Researcher: The target is the type IV pilus assembly protein PilZ from Gammaproteobacteria: MSDLSIAGQSGIVRFDVPNNRALYEAYMPFIRNGGLFVGQPHLLDKHFDLGAEVFLLLHLKEQDERVTVAGRVAWVSLPGTQRPPGIGIQFAEPDAMQIQQRIETLLAGQLESDRPTHTL

The starting nanobody, numbered sequentially along its chain, is: QVQLVESGGGLVQVGGSLRLSCVVSGSTFSSASVGWYRQAPGKRREMVADIFPLGATRYAGSVKGRFTISRDNAKKTSYLQMNNVKPEDTGVYYCRLNGPDSYWGQGTQVTVSS

Computed backbone of the complex, before any changes:
């Protein structure tokens, strides 16, 4: 509990990931350090600056696993674009490699859908 | 400009093997996911395998255990090893770089003869 009371509580982003399909759709392996897109419109009300440091409180619901990941806001997706409204979070060192490895491990195996995957 | 070129397709007998290659130029390959898709006549293009930058792989159930996807970042190349092929594996095989934009190759025909 105390390790989740991170400095700059205004910079905490919670992301509840219901299943591995949602994790795949959010995962952005193609940016430096990797990242997750958090498509939650209410985050736009917080007016995060680009480059702002955040702590991502990630709840992987299928695994009942909670992970805190340091990151930075890398972009903001406004309503009316091709993407859902939300923010993209780039993972920060030192945890970037570990979280990328964990995500790829969870996504490994059998494809869950015959639909093409969408990213950003 | 980004280009993806598939090769290695052709005629293969049922139960045989074939290795497809996808060579990528004009992009940062090592940070991208690569997917292999196939399209049979009259059907939608379907993903059969993909590989993430750190090497994790996923397969469609219809090819798991028979196909192996791999990547060589130094050569900017992904491979699809197709073993124990079946008639339903016939189709045009495409590779895709997965990122903010999609980049697709032109495809390579695989035909499985009985």

Modeller: All structures and binding effects here are computed rather than measured.

Researcher: Is binding impaired by F52L/L54N/R58A/G99M in the binder?

Modeller: Yes, predicted binding is impaired, so the starting design stays. In its CDR2, Phe52 and Arg58 both rest against target Tyr24 and Leu107, while Leu54 lies along the target helix from Met97 to Glu104. CDR3's Gly99 only grazes target Phe30. The mutant cannot be placed reliably; lost CDR2 packing is a plausible cause, but no substitution is isolated.

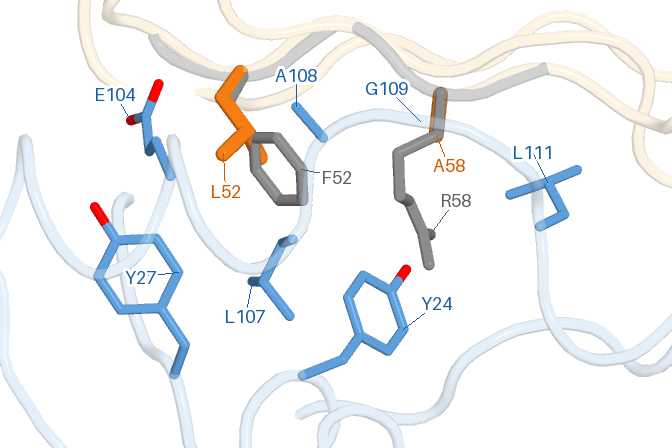
R58A and F52L are overlaid on the earlier pose near target Tyr24 and Leu107, with old side chains gray, new ones orange and target residues blue. Only one of the repeated predictions is pictured each time, with dashes for its possible hydrogen bonds; the text follows the consensus of the predictions, so the two can differ.

Researcher: Could S31T/S33I in CDR1 give the binder a tighter hold?

Modeller: Yes, a tighter hold is predicted, and this becomes the running best. Thr31 keeps serine's backbone hydrogen bond to target Phe30. Where Ser33 only brushes target Pro29, Ile33 packs against it and Tyr24, suggesting a useful hydrophobic fit. The pose shifts, costing binder Tyr59 its backbone bonds to target Gly109 and Leu111.

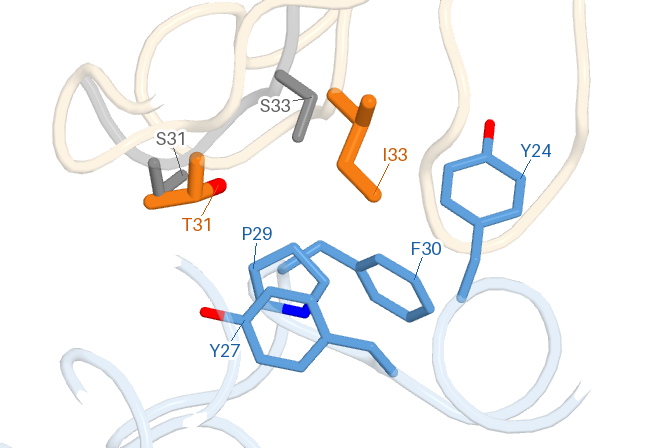
S31T and S33I are shown with target Tyr24, Tyr27, Pro29 and Phe30.

Researcher: Can you tell me whether N98R in CDR3 damages the interface?

Modeller: No, it is predicted to benefit binding greatly, and it is carried forward. Asn98 hydrogen-bonds to target Tyr24. Arg98 lies against that tyrosine and bonds to the target backbone at Tyr24, Glu25 and Tyr27. Its long reach and branched donor group probably suit the carbonyls where this helix gives way to a loop.

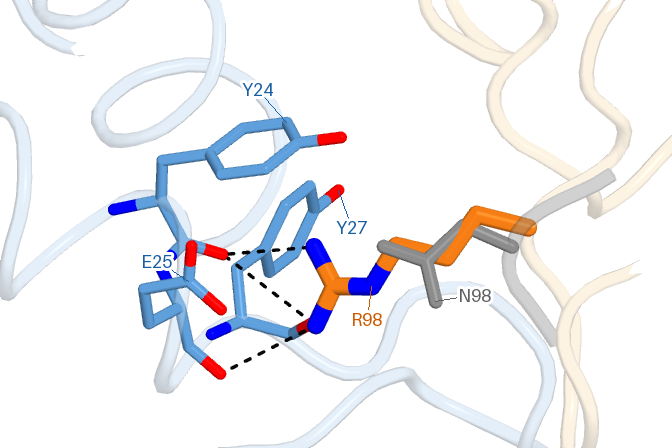
N98R is shown with target Tyr24, Glu25 and Tyr27.

Researcher: Does the T31S/R98N mutant outperform the running best?

Modeller: No, it underperforms in predicted binding. Either residue at binder position 31 only skims target Pro29 and Phe30 here. Asn98 trades arginine's backbone network for a bond to target Tyr24, the likelier cause. The pose also shifts, and binder Pro100 loses its backbone bond to target Arg83.

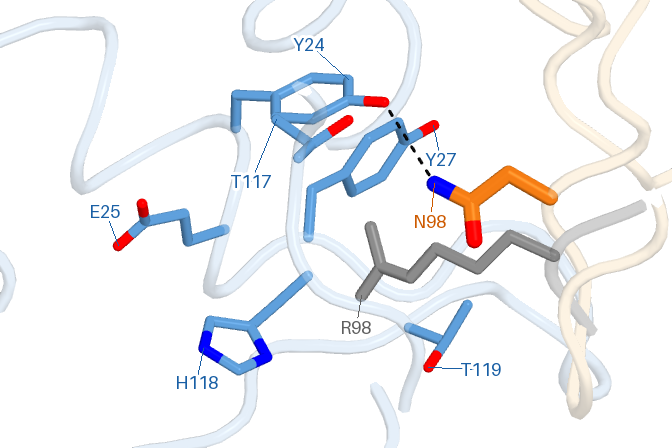
R98N is shown with target Tyr24, Glu25 and Tyr27.

Researcher: Is binding gained or reduced with T31S/T57A/R98K/G99T?

Modeller: Sharply reduced, in the prediction. Ser31 packs against target Phe30, Ala57 gains a backbone bond to target Gly109, and Thr99 grazes target Leu120. Lys98 bonds to target Tyr24 and forms a salt bridge with Asp114, but arginine's backbone network is gone, as is binder Ile33's packing against Tyr24. Positive charge alone seems insufficient at position 98.

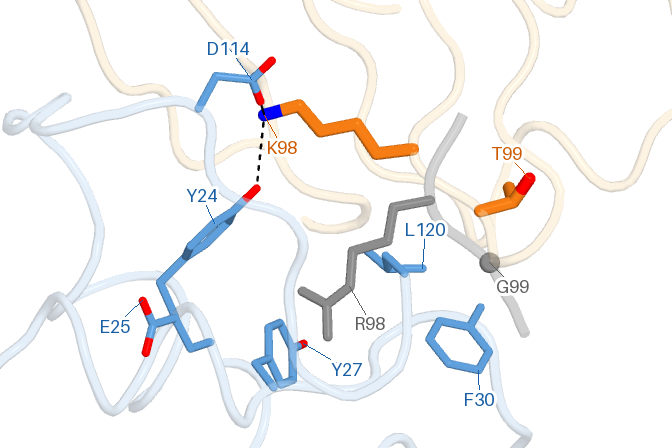
R98K and G99T are shown with target Tyr24, Phe30, Asp114 and Leu120.

Researcher: Is the I33V mutant a stronger binder?

Modeller: No, it is modelled as weaker. Valine is one carbon shorter and scarcely reaches target Tyr24 and Pro29, so isoleucine probably fills that space better. Binder Pro100 also loses its bond to target Arg83.

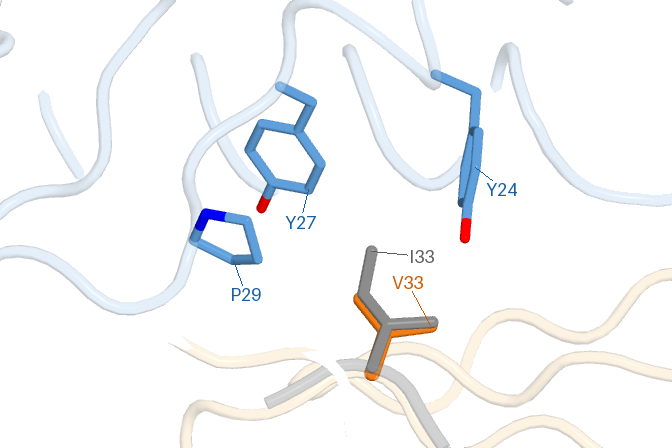
I33V is shown with target Tyr24, Tyr27 and Pro29.

Researcher: Is binding impaired by I33M/T57V/R58K/Y59L?

Modeller: Yes, severe impairment is predicted, with no dependable pose. The mutant replaces Ile33's branched shape, along with Arg58, which bonds to target Asn20 and leans on Tyr24. Binder Thr57 and Tyr59 have only glancing contacts with the target's Ala108–Leu111 loop to lose. The cause remains unresolved.

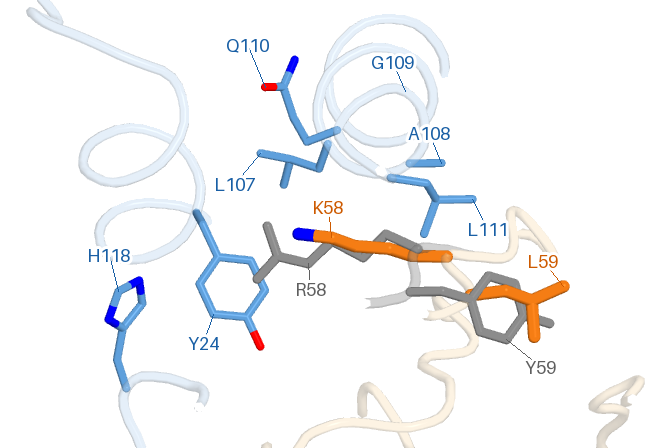
R58K and Y59L are shown with target Tyr24 and Leu107 through Leu111.

Researcher: Could T31I/P53L/R58L/G99K tighten the hold?

Modeller: No, the computed hold is far looser, and the placement is uncertain. It replaces Pro53, which sits against target Pro29, and Arg58 beside target Tyr24, while enlarging two residues that skirt target Phe30. Crowding or an altered CDR2 shape could contribute.

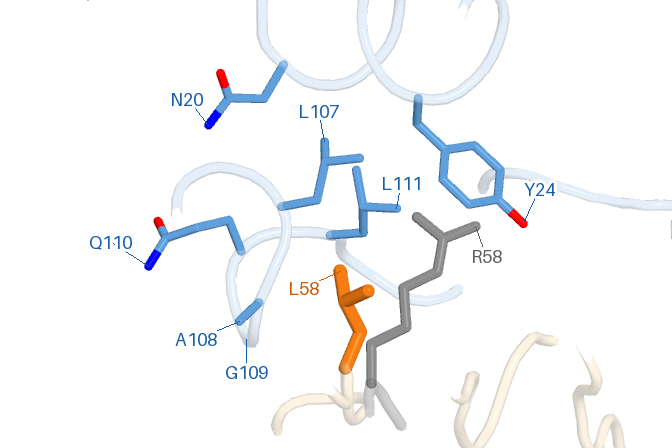
R58L is shown with target Asn20, Tyr24 and Leu107 through Leu111.

Researcher: Would D50M/G55Y/R96Y/G99I damage the interface?

Modeller: Yes, binding is expected to suffer badly. Met50 packs against target Tyr24 and Tyr96 hydrogen-bonds to it, replacing faint contacts. Tyr55 and Ile99 still only graze target Glu104 and Phe30, respectively. As the pose shifts, binder Arg58 leaves Tyr24 for the target's Leu107 backbone, and binder Arg98 loses its bond to target Tyr27. The new contacts may displace better ones.

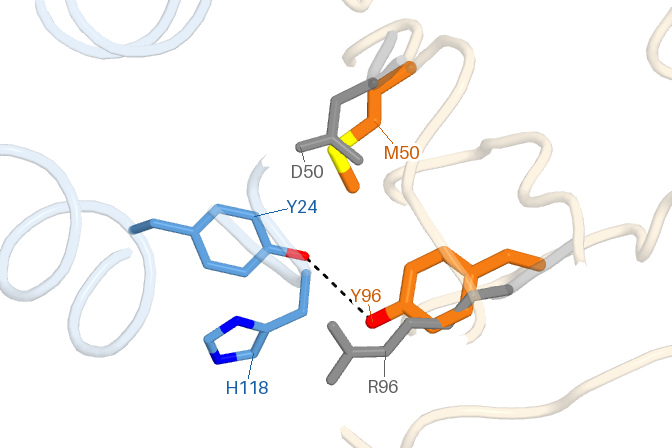
R96Y and D50M are shown with target Tyr24 and His118.

Researcher: Does R58G outperform the running best?

Modeller: No, they are predicted to bind alike, so the running best stands. Glycine gives up arginine's contacts with target Asn20 and Tyr24. In the shifted pose, however, binder Thr31, Met47 and Asp50 settle against target Phe30, Gly109 and Ala108, respectively, which apparently compensates.

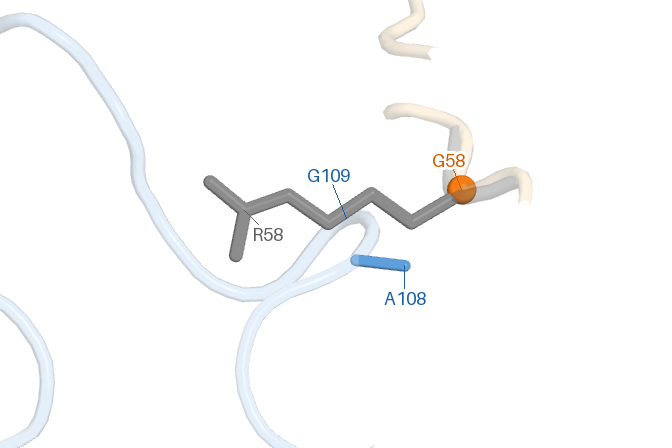
R58G is shown near target Ala108 and Gly109, with the old binder overlaid on the new pose.

Researcher: Is binding gained or reduced with T31L/R96L?

Modeller: Predicted binding is reduced. Leu31, like threonine, hardly meets target Pro29 and Phe30, and position 96 swaps a faint contact with target Tyr24 for one with Leu120. Binder Arg58 gains packing against target Leu107, while binder Pro100 loses its bond to target Arg83. Neither leucine seems to find a hydrophobic seat.

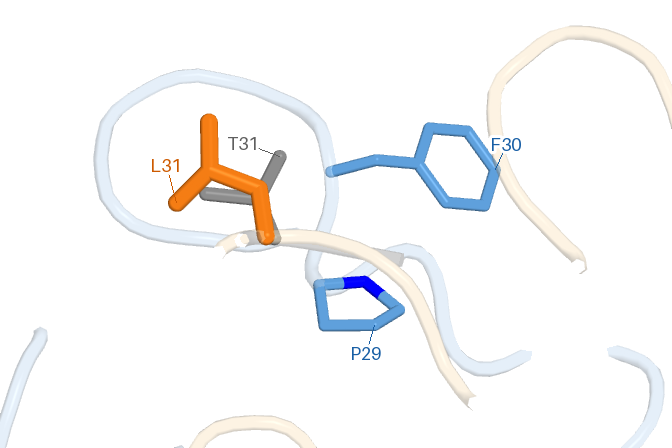
T31L is shown with target Pro29 and Phe30.

Researcher: Is the T57A/R58G/Y59H/S102I mutant a stronger binder?

Modeller: Yes, it is modelled as stronger and becomes the running best. In CDR3, Ile102 packs against target Leu120, whereas serine has no lasting contact. Ala57, Gly58 and His59 sit lightly by target Ala108 and Gly109. The pose shifts, bringing the same new packing as R58G, although binder Pro100 loses its bond to target Arg83. Since R58G alone is neutral, the gain presumably needs one or more of its companions.

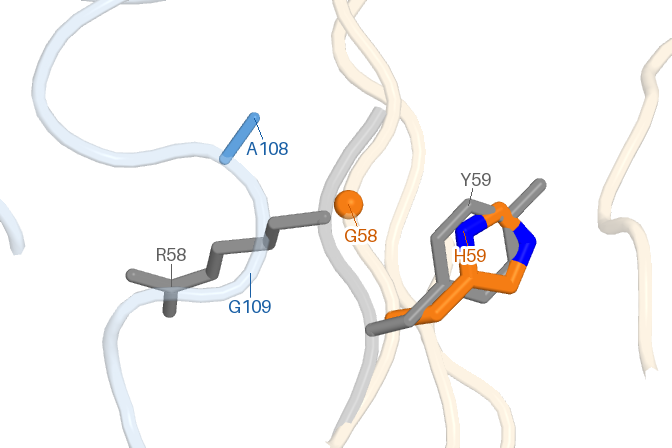
R58G and Y59H are shown near target Ala108 and Gly109, with the old binder overlaid on the new pose.

Researcher: Is binding impaired by I33Y/F52V/P53H/R96K?

Modeller: Yes, predicted binding is heavily impaired, and no trustworthy pose emerges. Binder Ile33 and Pro53 both fit against target Pro29, where aromatic rings may be too bulky. Valine probably cannot span Phe52's broad patch, and lysine may not reproduce Arg96's bond to target Tyr24.

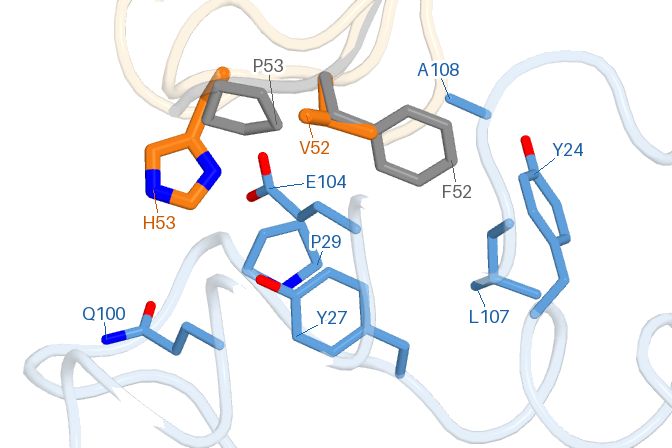
F52V and P53H are overlaid on the earlier pose near target Tyr24, Tyr27, Pro29 and Glu104.

Researcher: Could L54F/I102T give a tighter hold?

Modeller: No, a looser hold is predicted. Phe54 keeps leucine's contacts with target Met97, Gln100, Gln101 and Glu104, gaining no partners. The smaller, polar Thr102 loses target Leu120. Either that loss or a poorer fit of the ring could be responsible.

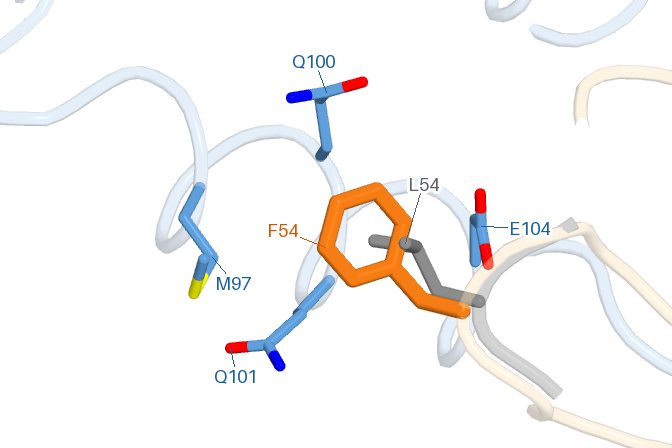
L54F is shown with target Met97, Gln100, Gln101 and Glu104.

Researcher: Can you tell me whether T28D damages the interface?

Modeller: No, binding is expected to hold, though the substitution is not kept. Neither side chain at this CDR1 position steadily touches the target. Binder Ile102 loses its packing against target Leu120 without evident cost, which cautions against overrating that contact.

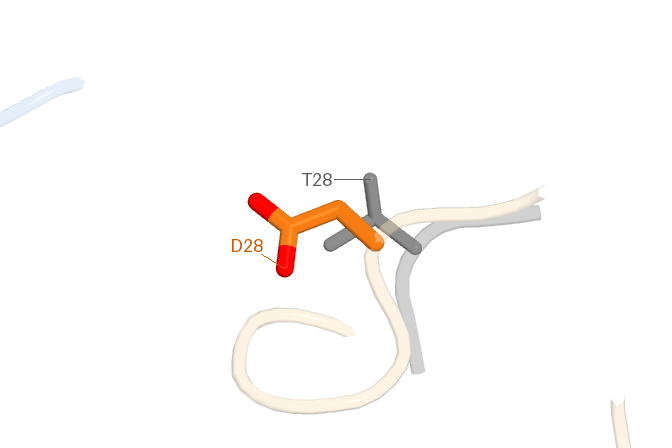
T28D is shown with no target residue close enough to draw.

Researcher: Does D50T/F52L outperform the running best?

Modeller: No, its predicted binding falls far short. Asp50 packs against target Ala108 and bonds to the Gly109 backbone, while binder Phe52 spans target Tyr24, Tyr27, Glu104, Leu107 and Ala108. The mutant sits differently, with Thr50 against target Phe30 and Leu120, and Leu52 against target Phe30 and Ile31. The original pair probably helps orient CDR2.

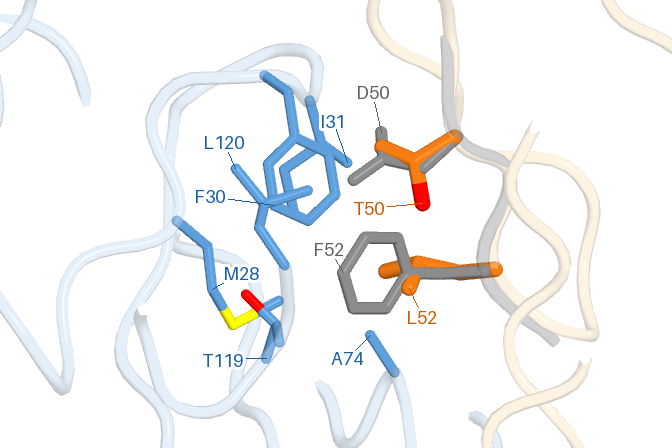
F52L and D50T are shown near target Phe30, Ile31 and Leu120, with the old binder overlaid on the new pose.

Researcher: Which design is best overall?

Modeller: The one carrying S31T/S33I/T57A/R58G/Y59H/N98R/S102I, which has a confidently modelled interface and far better predicted binding than the start: QVQLVESGGGLVQVGGSLRLSCVVSGSTFSTAIVGWYRQAPGKRREMVADIFPLGAAGHAGSVKGRFTISRDNAKKTSYLQMNNVKPEDTGVYYCRLRGPDIYWGQGTQVTVSS

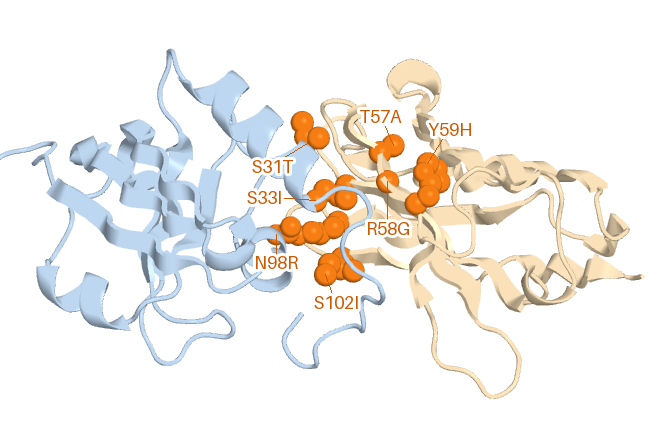
The final complex is shown with the target pale blue, the binder pale orange and the substituted side chains as orange spheres.

Researcher: What does this target want from a binder?

Modeller: The predictions most clearly favor arginine at 98, bonding to the target backbone around Tyr24–Tyr27, and isoleucine at 33, packing against target Tyr24 and Pro29. Combined substitutions suggest keeping binder Phe52's broad ring, Pro53 against target Pro29, aliphatic Leu54 along the helix, and polar Asp50 and Arg96 for hydrogen bonds. Position 58 can do without a side chain, and a hydrophobic residue at 102 may help.

They disfavor shortening Ile33, replacing Arg98 and shrinking Phe52. Every mutant that enlarges Thr31 or Gly99 also fares worse, though always alongside other substitutions.